Mutations in a minibinder against a SnoaL-like domain-containing protein

The target was a SnoaL-like domain-containing protein from leotiomyceta.

Target sequence: MAEQQAISELLHAYGAALDKGNVDETVALYTDDGVFMAPGYQPMVGTEALRKSYERVFASTRLDIEFDLLEIVITSAEWAFARSTATGTKLFIQRGDSEPHANQELFILRKVDGSWKIARYAFSSMKPIV

Starting binder sequence: GFKTPYDYILYLFENYDKEEALKRIEKYLIEDLGMYKRVAKERVAGLEKKLENEEIYNKIKYGDDTEEKFKYIEALI

Computed backbone of the complex, before any changes:
């Protein structure tokens, strides 16, 4: 469906923004009330909290990842969800070294003014728990 | 202002003794960065243990190598 293609383009744009470390580009892909849920942190709600969150992330790490869209489910005219994995390399900017990056991801998506946006994003690690 | 959270953390070590700096770091992680209290306490406790090595503490507080300082504190965030 045309909606699945639009959602796929949105989520690949998200992956590209992460690879660039571009805060404004990343935040623009969320709804105004979007929520970012990272391990160890409170949910970050809304544009300003999202901006602060991605500023923090991009100040400490840079990703070189491959996005693998596993599932896109359109539940209504204005709502969808998607599952993906992001695998590759995470560079620690201050340390100057890197480690494997492997996350599984859940996106809740909302169509706003004709455009699909990220309403909620959560992830967890696929790496072994030690 | 500070360019990164790490620059602020280094400022705290430079301007306060160890105990006060660690208290302020924990508060910063929770209140400014939005870290859950238990997670922040665990990370600060881990750093505190490393700083029992006075050589590491002195490098952070008095050293000239900012990149080296960042490596010691990067796990906080």
């Amino acid at each position: 469906m045309a909606e699945q293609q639009a959602i796929s383009e949105l989520l690949h744009a998200y992956g590209a923004a992460l690879d660039k470390g571009n805060v404004d580009e990343t935040v623009a892909l969320y709804t105004d009330d979007g929520v970012f849920m990272a391990p160890g942190y409170q949910p970050m709600v809304g544009t300003e909290a999202l901006r602060k969150s991605y500023e923090r992330v991009f100040a400490s790490t840079r990703l070189d990842i491959e996005f693998d869209l596993l599932e896109i489910v359109i539940t209504s005219a204005e709502w969808a969800f998607a599952r993906s994995t992001a695998t590759g390399t995470k560079l620690f900017i201050q340390r100057g070294d890197s480690e494997p990056h492997a996350n599984q991801e859940l996106f809740i998506l909302r169509k706003v003014d004709g455009s699909w946006k990220i309403a909620r994003y959560a992830f967890s690690s696929m790496k072994p728990i030690v | 202002g500070f360019k990164t959270p790490y620059d602020y953390i280094l400022y705290l070590f430079e301007n306060y003794d160890k105990e006060e700096a660690l208290k302020r770091i924990e508060k910063y992680l929770i209140e400014d960065l939005g870290m859950y209290k238990r997670v922040a306490k665990e990370r600060v406790a881990g750093l505190e243990k490393k700083l029992e090595n006075e050589e590491i503490y002195n490098k952070i507080k008095y050293g000239d190598d900012t990149e080296e300082k960042f490596k010691y504190i990067e796990a906080l965030i």

All structures and outcomes below came from computational predictions evaluated at the binding interface, not from measurements.

Round 1 introduced F70L into the binder's last helix, and the variant came out behind the starting design in the prediction. F70 had rested against Q94 in a target loop, whereas the leucine variant could not be placed reliably on the target. The smaller side chain may have given that contact too little surface in this sequence context. The starting sequence remained the working design.

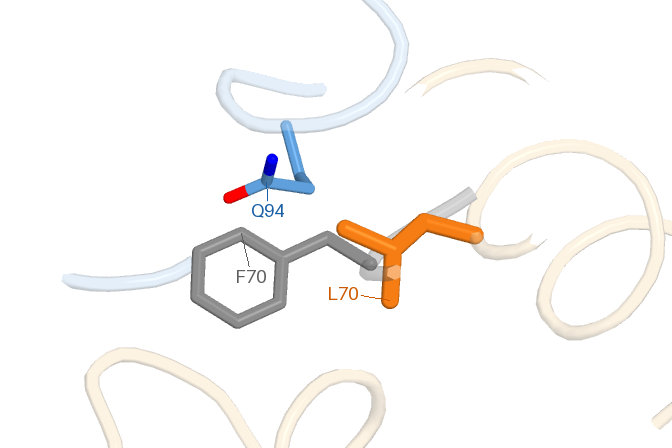
F70L beside target Q94, with the old side chain in gray, the new one in orange and target residues in blue. Each close-up shows one of several predicted models, with close polar atoms joined by dashes; the description keeps to bonds found in a majority of the models.

Round 2 combined Y36S and E74Q, and the pair finished far behind. Binder Y36, in a loop, had made a backbone hydrogen bond to target G40 and lain against Y41 and Q42, while E74 in the last helix had formed a salt bridge with target R95. Serine removed the aromatic ring and glutamine removed the charge. No dependable binding pose emerged, and either change could have been responsible.

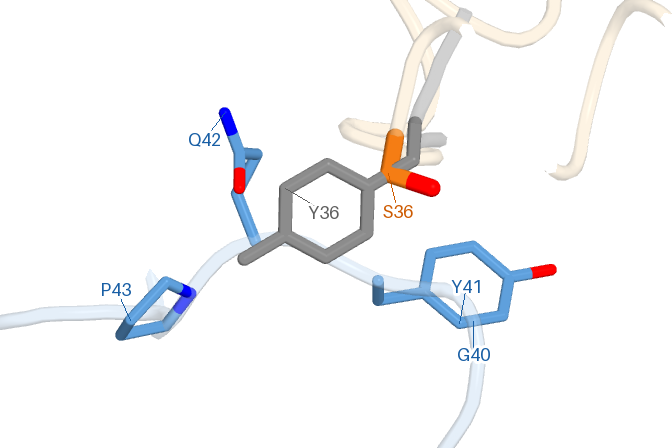
Y36S with target G40, Y41, Q42 and P43.

In round 3, E67G came out ahead in the prediction. E67, in the binder's last helix, had only grazed target Q94, and the glycine only grazed R95. These marginal contacts did not explain the gain, although removing the side chain may have let the helix settle more comfortably beside that target loop. E67G entered the working design.

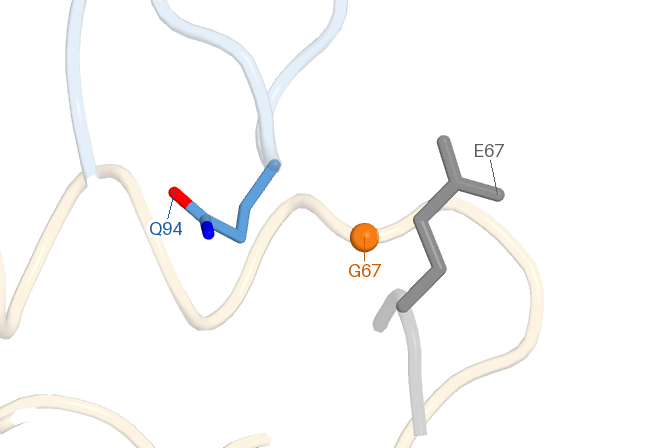
E67G next to target Q94.

Round 4 tested G46R with L51F, which came out about level with the working design. Both positions lay in the binder's third helix, and neither touched the target consistently before or after mutation. Elsewhere, binder I77 lost its contact with target R56, at no evident overall cost. Neither mutation was kept.

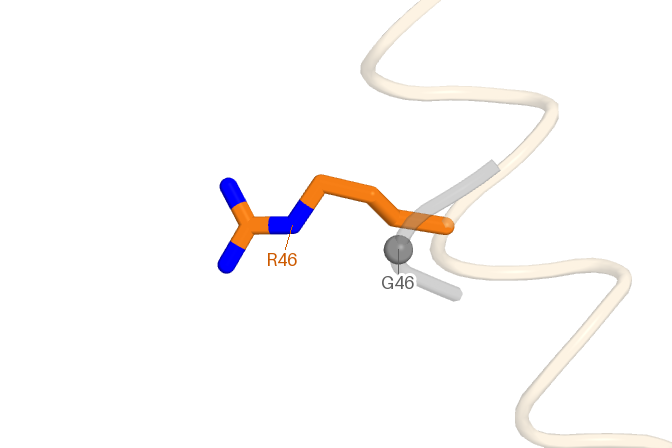
G46R, with no target residue close enough to be drawn.

G46R was tried alone in round 5, and the prediction again showed essentially no change. Like the glycine, the arginine had no lasting contact with the target, which probably explained why so large a change in size and charge mattered so little. The working design stayed as it was.

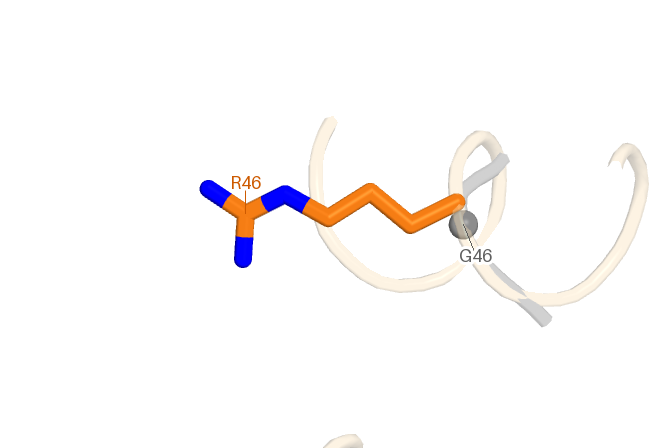
The single mutation G46R, with no target residue near enough to appear.

Round 6 paired P5F with V39I and left the variant far behind. P5, in the binder's first helix, had just brushed target R56, and V39, in the third helix, had sat against target G40. The variant had no trustworthy pose. An extra methyl group might have crowded the close approach to G40, or the phenyl ring might have fitted poorly near R56, but the two effects could not be separated.

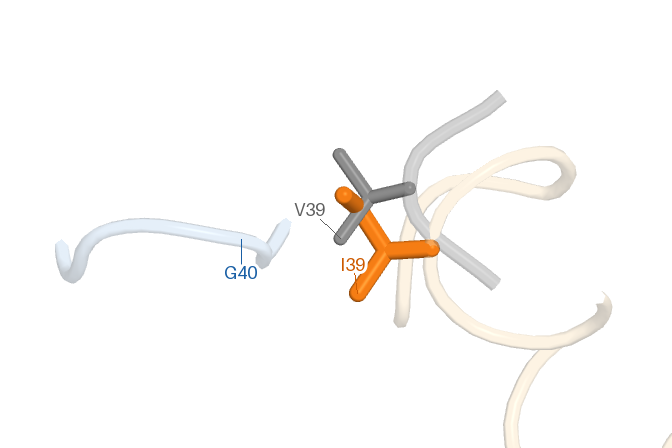
V39I facing target G40.

L33F and M35V, made together in round 7, came out far behind in the prediction. L33, in the binder's second helix, had leaned on target R56, and M35, in the following loop, had lain against target Y41. Leucine can cover the aliphatic stem of an arginine, and flexible methionine can mold itself to an aromatic ring. A rigid ring and a short, branched valine may have matched these surfaces less well, though the complex was too uncertain to show which mattered.

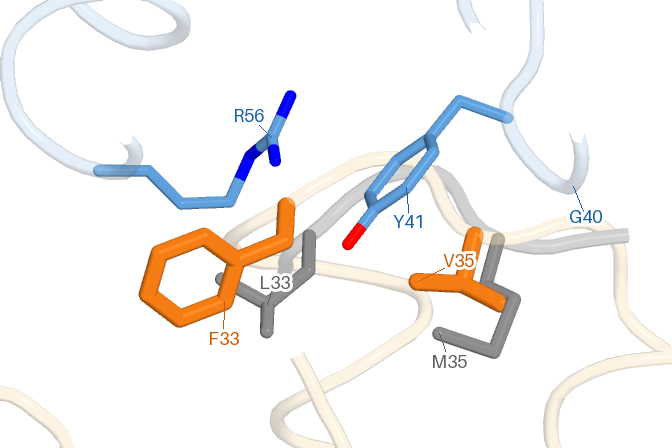
L33F and M35V with target G40, Y41 and R56.

In round 8, the combination of Y6K and F70N fell far behind the working design. Y6, in the binder's first helix, had contacted target S60 and Q94, and F70 had contacted Q94 and R95. The mutations replaced both rings around Q94 with polar side chains, and the binder no longer docked convincingly. Lost packing surface was a plausible cause, as was a new positive charge near target R95.

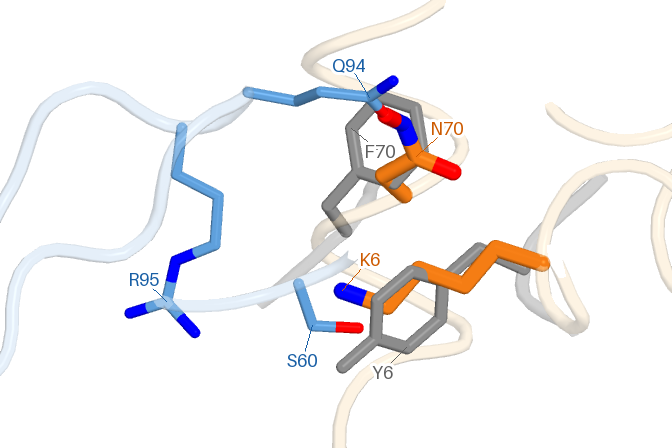
Y6K and F70N with target S60, Q94 and R95.

Round 9 made the single mutation Y36F, which came out behind. The binder's phenylalanine preserved the backbone hydrogen bond to target G40 but lost the tyrosine's contacts with Y41 and Q42. Because the two side chains differ only by a hydroxyl, that group appeared to help seat the ring along the target loop, even though no hydrogen bond was seen for it.

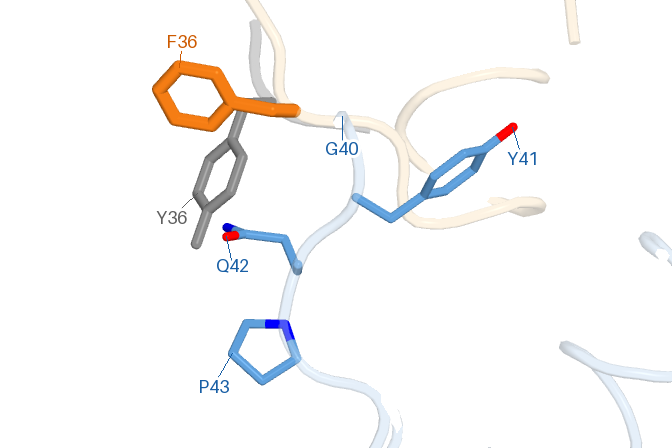
Y36F alongside target G40, Y41, Q42 and P43.

Round 10 combined Y36F with E74A, and this variant also ended up behind in the prediction. Binder F36 again retained only the backbone bond to target G40. A74 touched target Q94 and R95, giving up the glutamate's contact with F92 and its salt bridge to R95. Binder Y6 gained contact with target A59, but V39 lost G40 and I77 lost its backbone hydrogen bond to Y41. Since Y36F alone had produced a similar setback, no clear cost could be assigned to E74A.

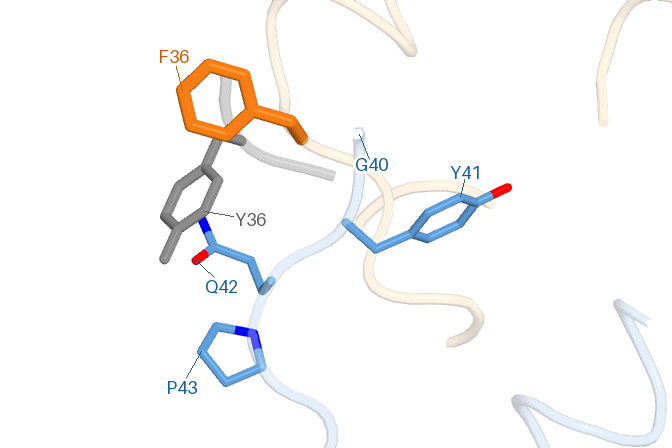
Y36F, from the double mutant, with target G40, Y41, Q42 and P43.

In round 11, P5W together with F70L came out far ahead in the prediction. Where binder P5 had only skimmed target R56, the tryptophan lay against R56 and S60 and formed a hydrogen bond to S60, as suited a broad ring carrying an NH donor. L70 maintained the contacts with target Q94 and R95. Binder Y6 gained contact with A59 and a hydrogen bond to Q94, and Y36 gained packing against G40, while E74 lost its salt bridge to R95.

The new contacts suggested a substantial role for W5, but P5W was never tested alone. F70L had been unfavorable in round 1, before G67 and W5 were present, so its effect may have depended on context or been outweighed here. Both mutations were carried into the working design.

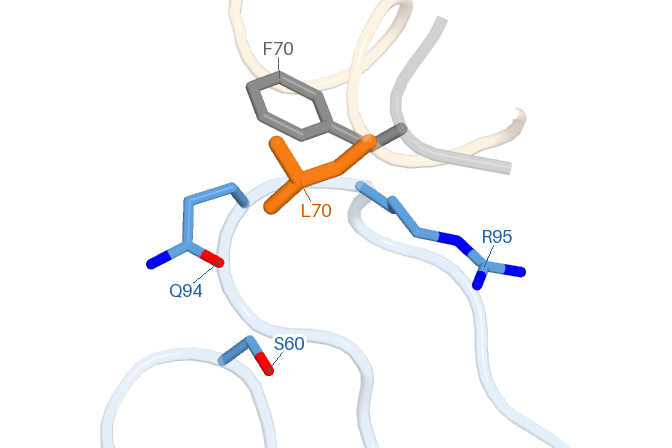
F70L with target S60, Q94 and R95.

M35I, the mutation in round 12, put the variant far behind. The methionine in the binder's loop had rested on target Y41, and with isoleucine the prediction found no reliable arrangement of the complex. As valine had done in round 7, isoleucine introduced a branch next to the backbone. This suggested that the position needed methionine's reach and flexibility as well as its hydrophobicity.

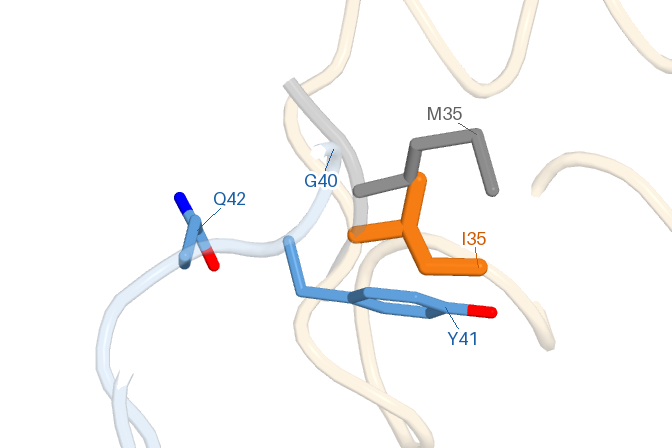
M35I near target G40, Y41 and Q42.

Round 13 introduced T4F just before the binder's first helix, and it came out far behind. The threonine had touched target A59. The phenylalanine kept that contact and also reached Q94, while binder T66 lost its own contact with Q94. The ring may have intruded on a site already served by the last helix, so the added contact brought no predicted benefit.

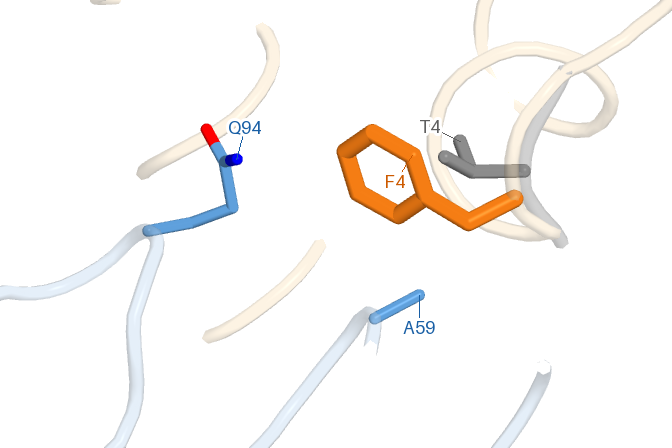
T4F with target A59 and Q94.

With L33Y in round 14, the design landed far behind in the prediction. Binder L33 had lain against target R56, and the tyrosine variant yielded no credible pose. Together with the L33F-containing variant of round 7, this suggested that an aromatic ring was too bulky or the wrong shape for the space beside R56.

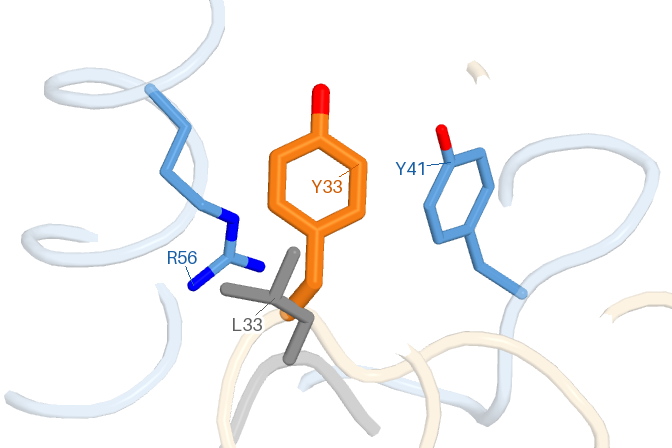
L33Y with target Y41 and R56.

Round 15 tested Y36P, which came out far behind the working design. Binder Y36 had covered target G40, Y41 and Q42 and shared a backbone hydrogen bond with G40. Proline lacks both the aromatic ring and a backbone NH, and it restricts the shape of a loop. Any of these differences could have explained why the binder's position on the target became uncertain.

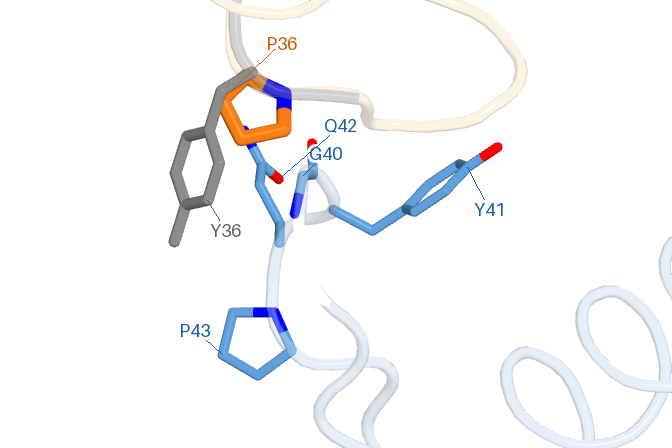
Y36P laid onto the working design's pose, with target G40, Y41, Q42 and P43.

G34Q followed in round 16 and finished far behind. Binder G34, in the same loop, had formed a backbone hydrogen bond with target Q42, and the glutamine variant could not be docked with confidence. Glycine permits backbone angles and close approaches that other residues resist, and this pairing of loops probably depended on one or both.

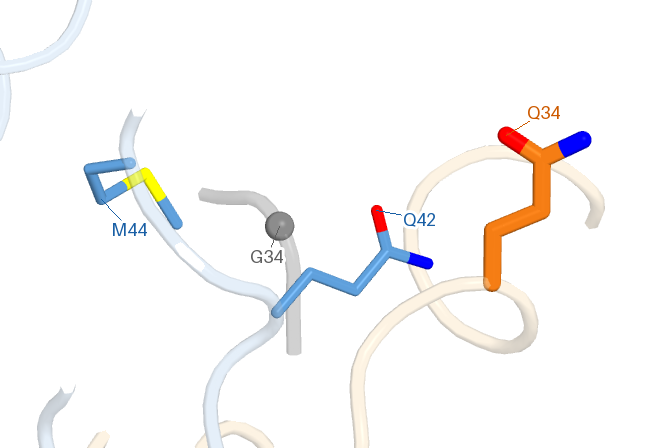
G34Q laid onto the working design's pose, with target Q42 and M44.

Round 17 combined L70E and E74M, and the result was far behind in the prediction. Binder L70 had lain against target Q94 and R95, while E74 had hydrogen-bonded to S60 and touched F92. The mutations swapped nonpolar and acidic character between the two positions, and no well-defined complex remained. A glutamate near R95 might have offered a charge pair, but lost packing at position 70, the lost hydrogen bond at position 74, or both apparently counted for more.

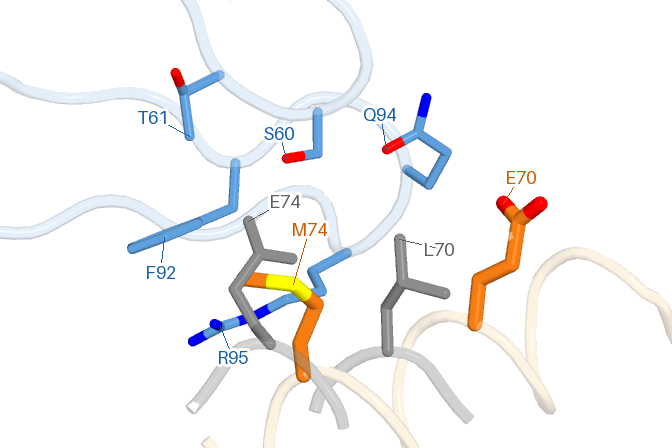
L70E and E74M laid onto the working design's pose, with target S60, T61, F92, Q94 and R95.

The best design overall was the working design from round 11, carrying P5W, E67G and F70L. It came out far ahead of the starting design in the prediction, and its interface was modelled with confidence.

Final binder sequence: GFKTWYDYILYLFENYDKEEALKRIEKYLIEDLGMYKRVAKERVAGLEKKLENEEIYNKIKYGDDTGEKLKYIEALI

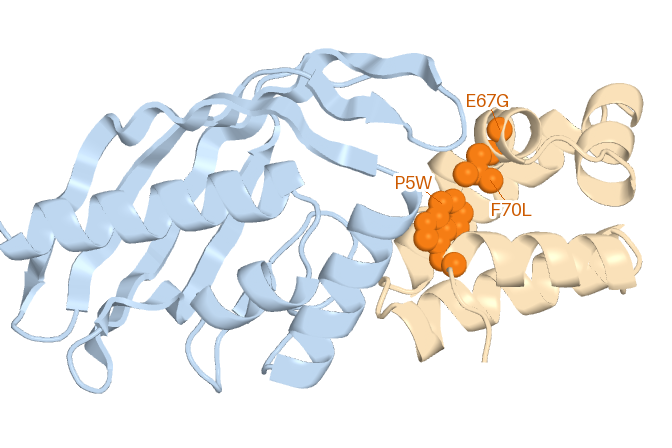
The final complex, with the target in pale blue, the binder in pale orange and the side chains that differ from the start as orange spheres.

Taken together, the predictions favored a binder that engaged three parts of this target. Along the target's G40 to Q42 loop, they favored backbone hydrogen bonds from binder G34, Y36 and I77, supported by packing from M35, Y36 and V39. This region appeared to need glycine at 34, a flexible, unbranched side chain at 35 and tyrosine, with its hydroxyl, at 36. Against the target helix bearing R56, A59 and S60, the favored design had a small threonine at 4, a hydrogen-bonding tryptophan at 5, an aliphatic leucine at 33 and a glutamate at 74 that bonded to S60. Around target Q94 and R95, it used tyrosine at 6 and a nonpolar residue at 70, flanked by T66 and K71, with glycine preferred over glutamate at 67. The salt bridge from E74 to R95 was dispensable in that design.

The predictions argued against aromatic rings at binder positions 4 and 33, glutamine at 34, branching near the backbone at 35 and each tested replacement of Y36. Polar residues at 70 and lysine at 6 were also disfavored, although they were tested only in double mutants. The substitutions at 46 and 51, which had no consistent contact with the target, offered no predicted gain.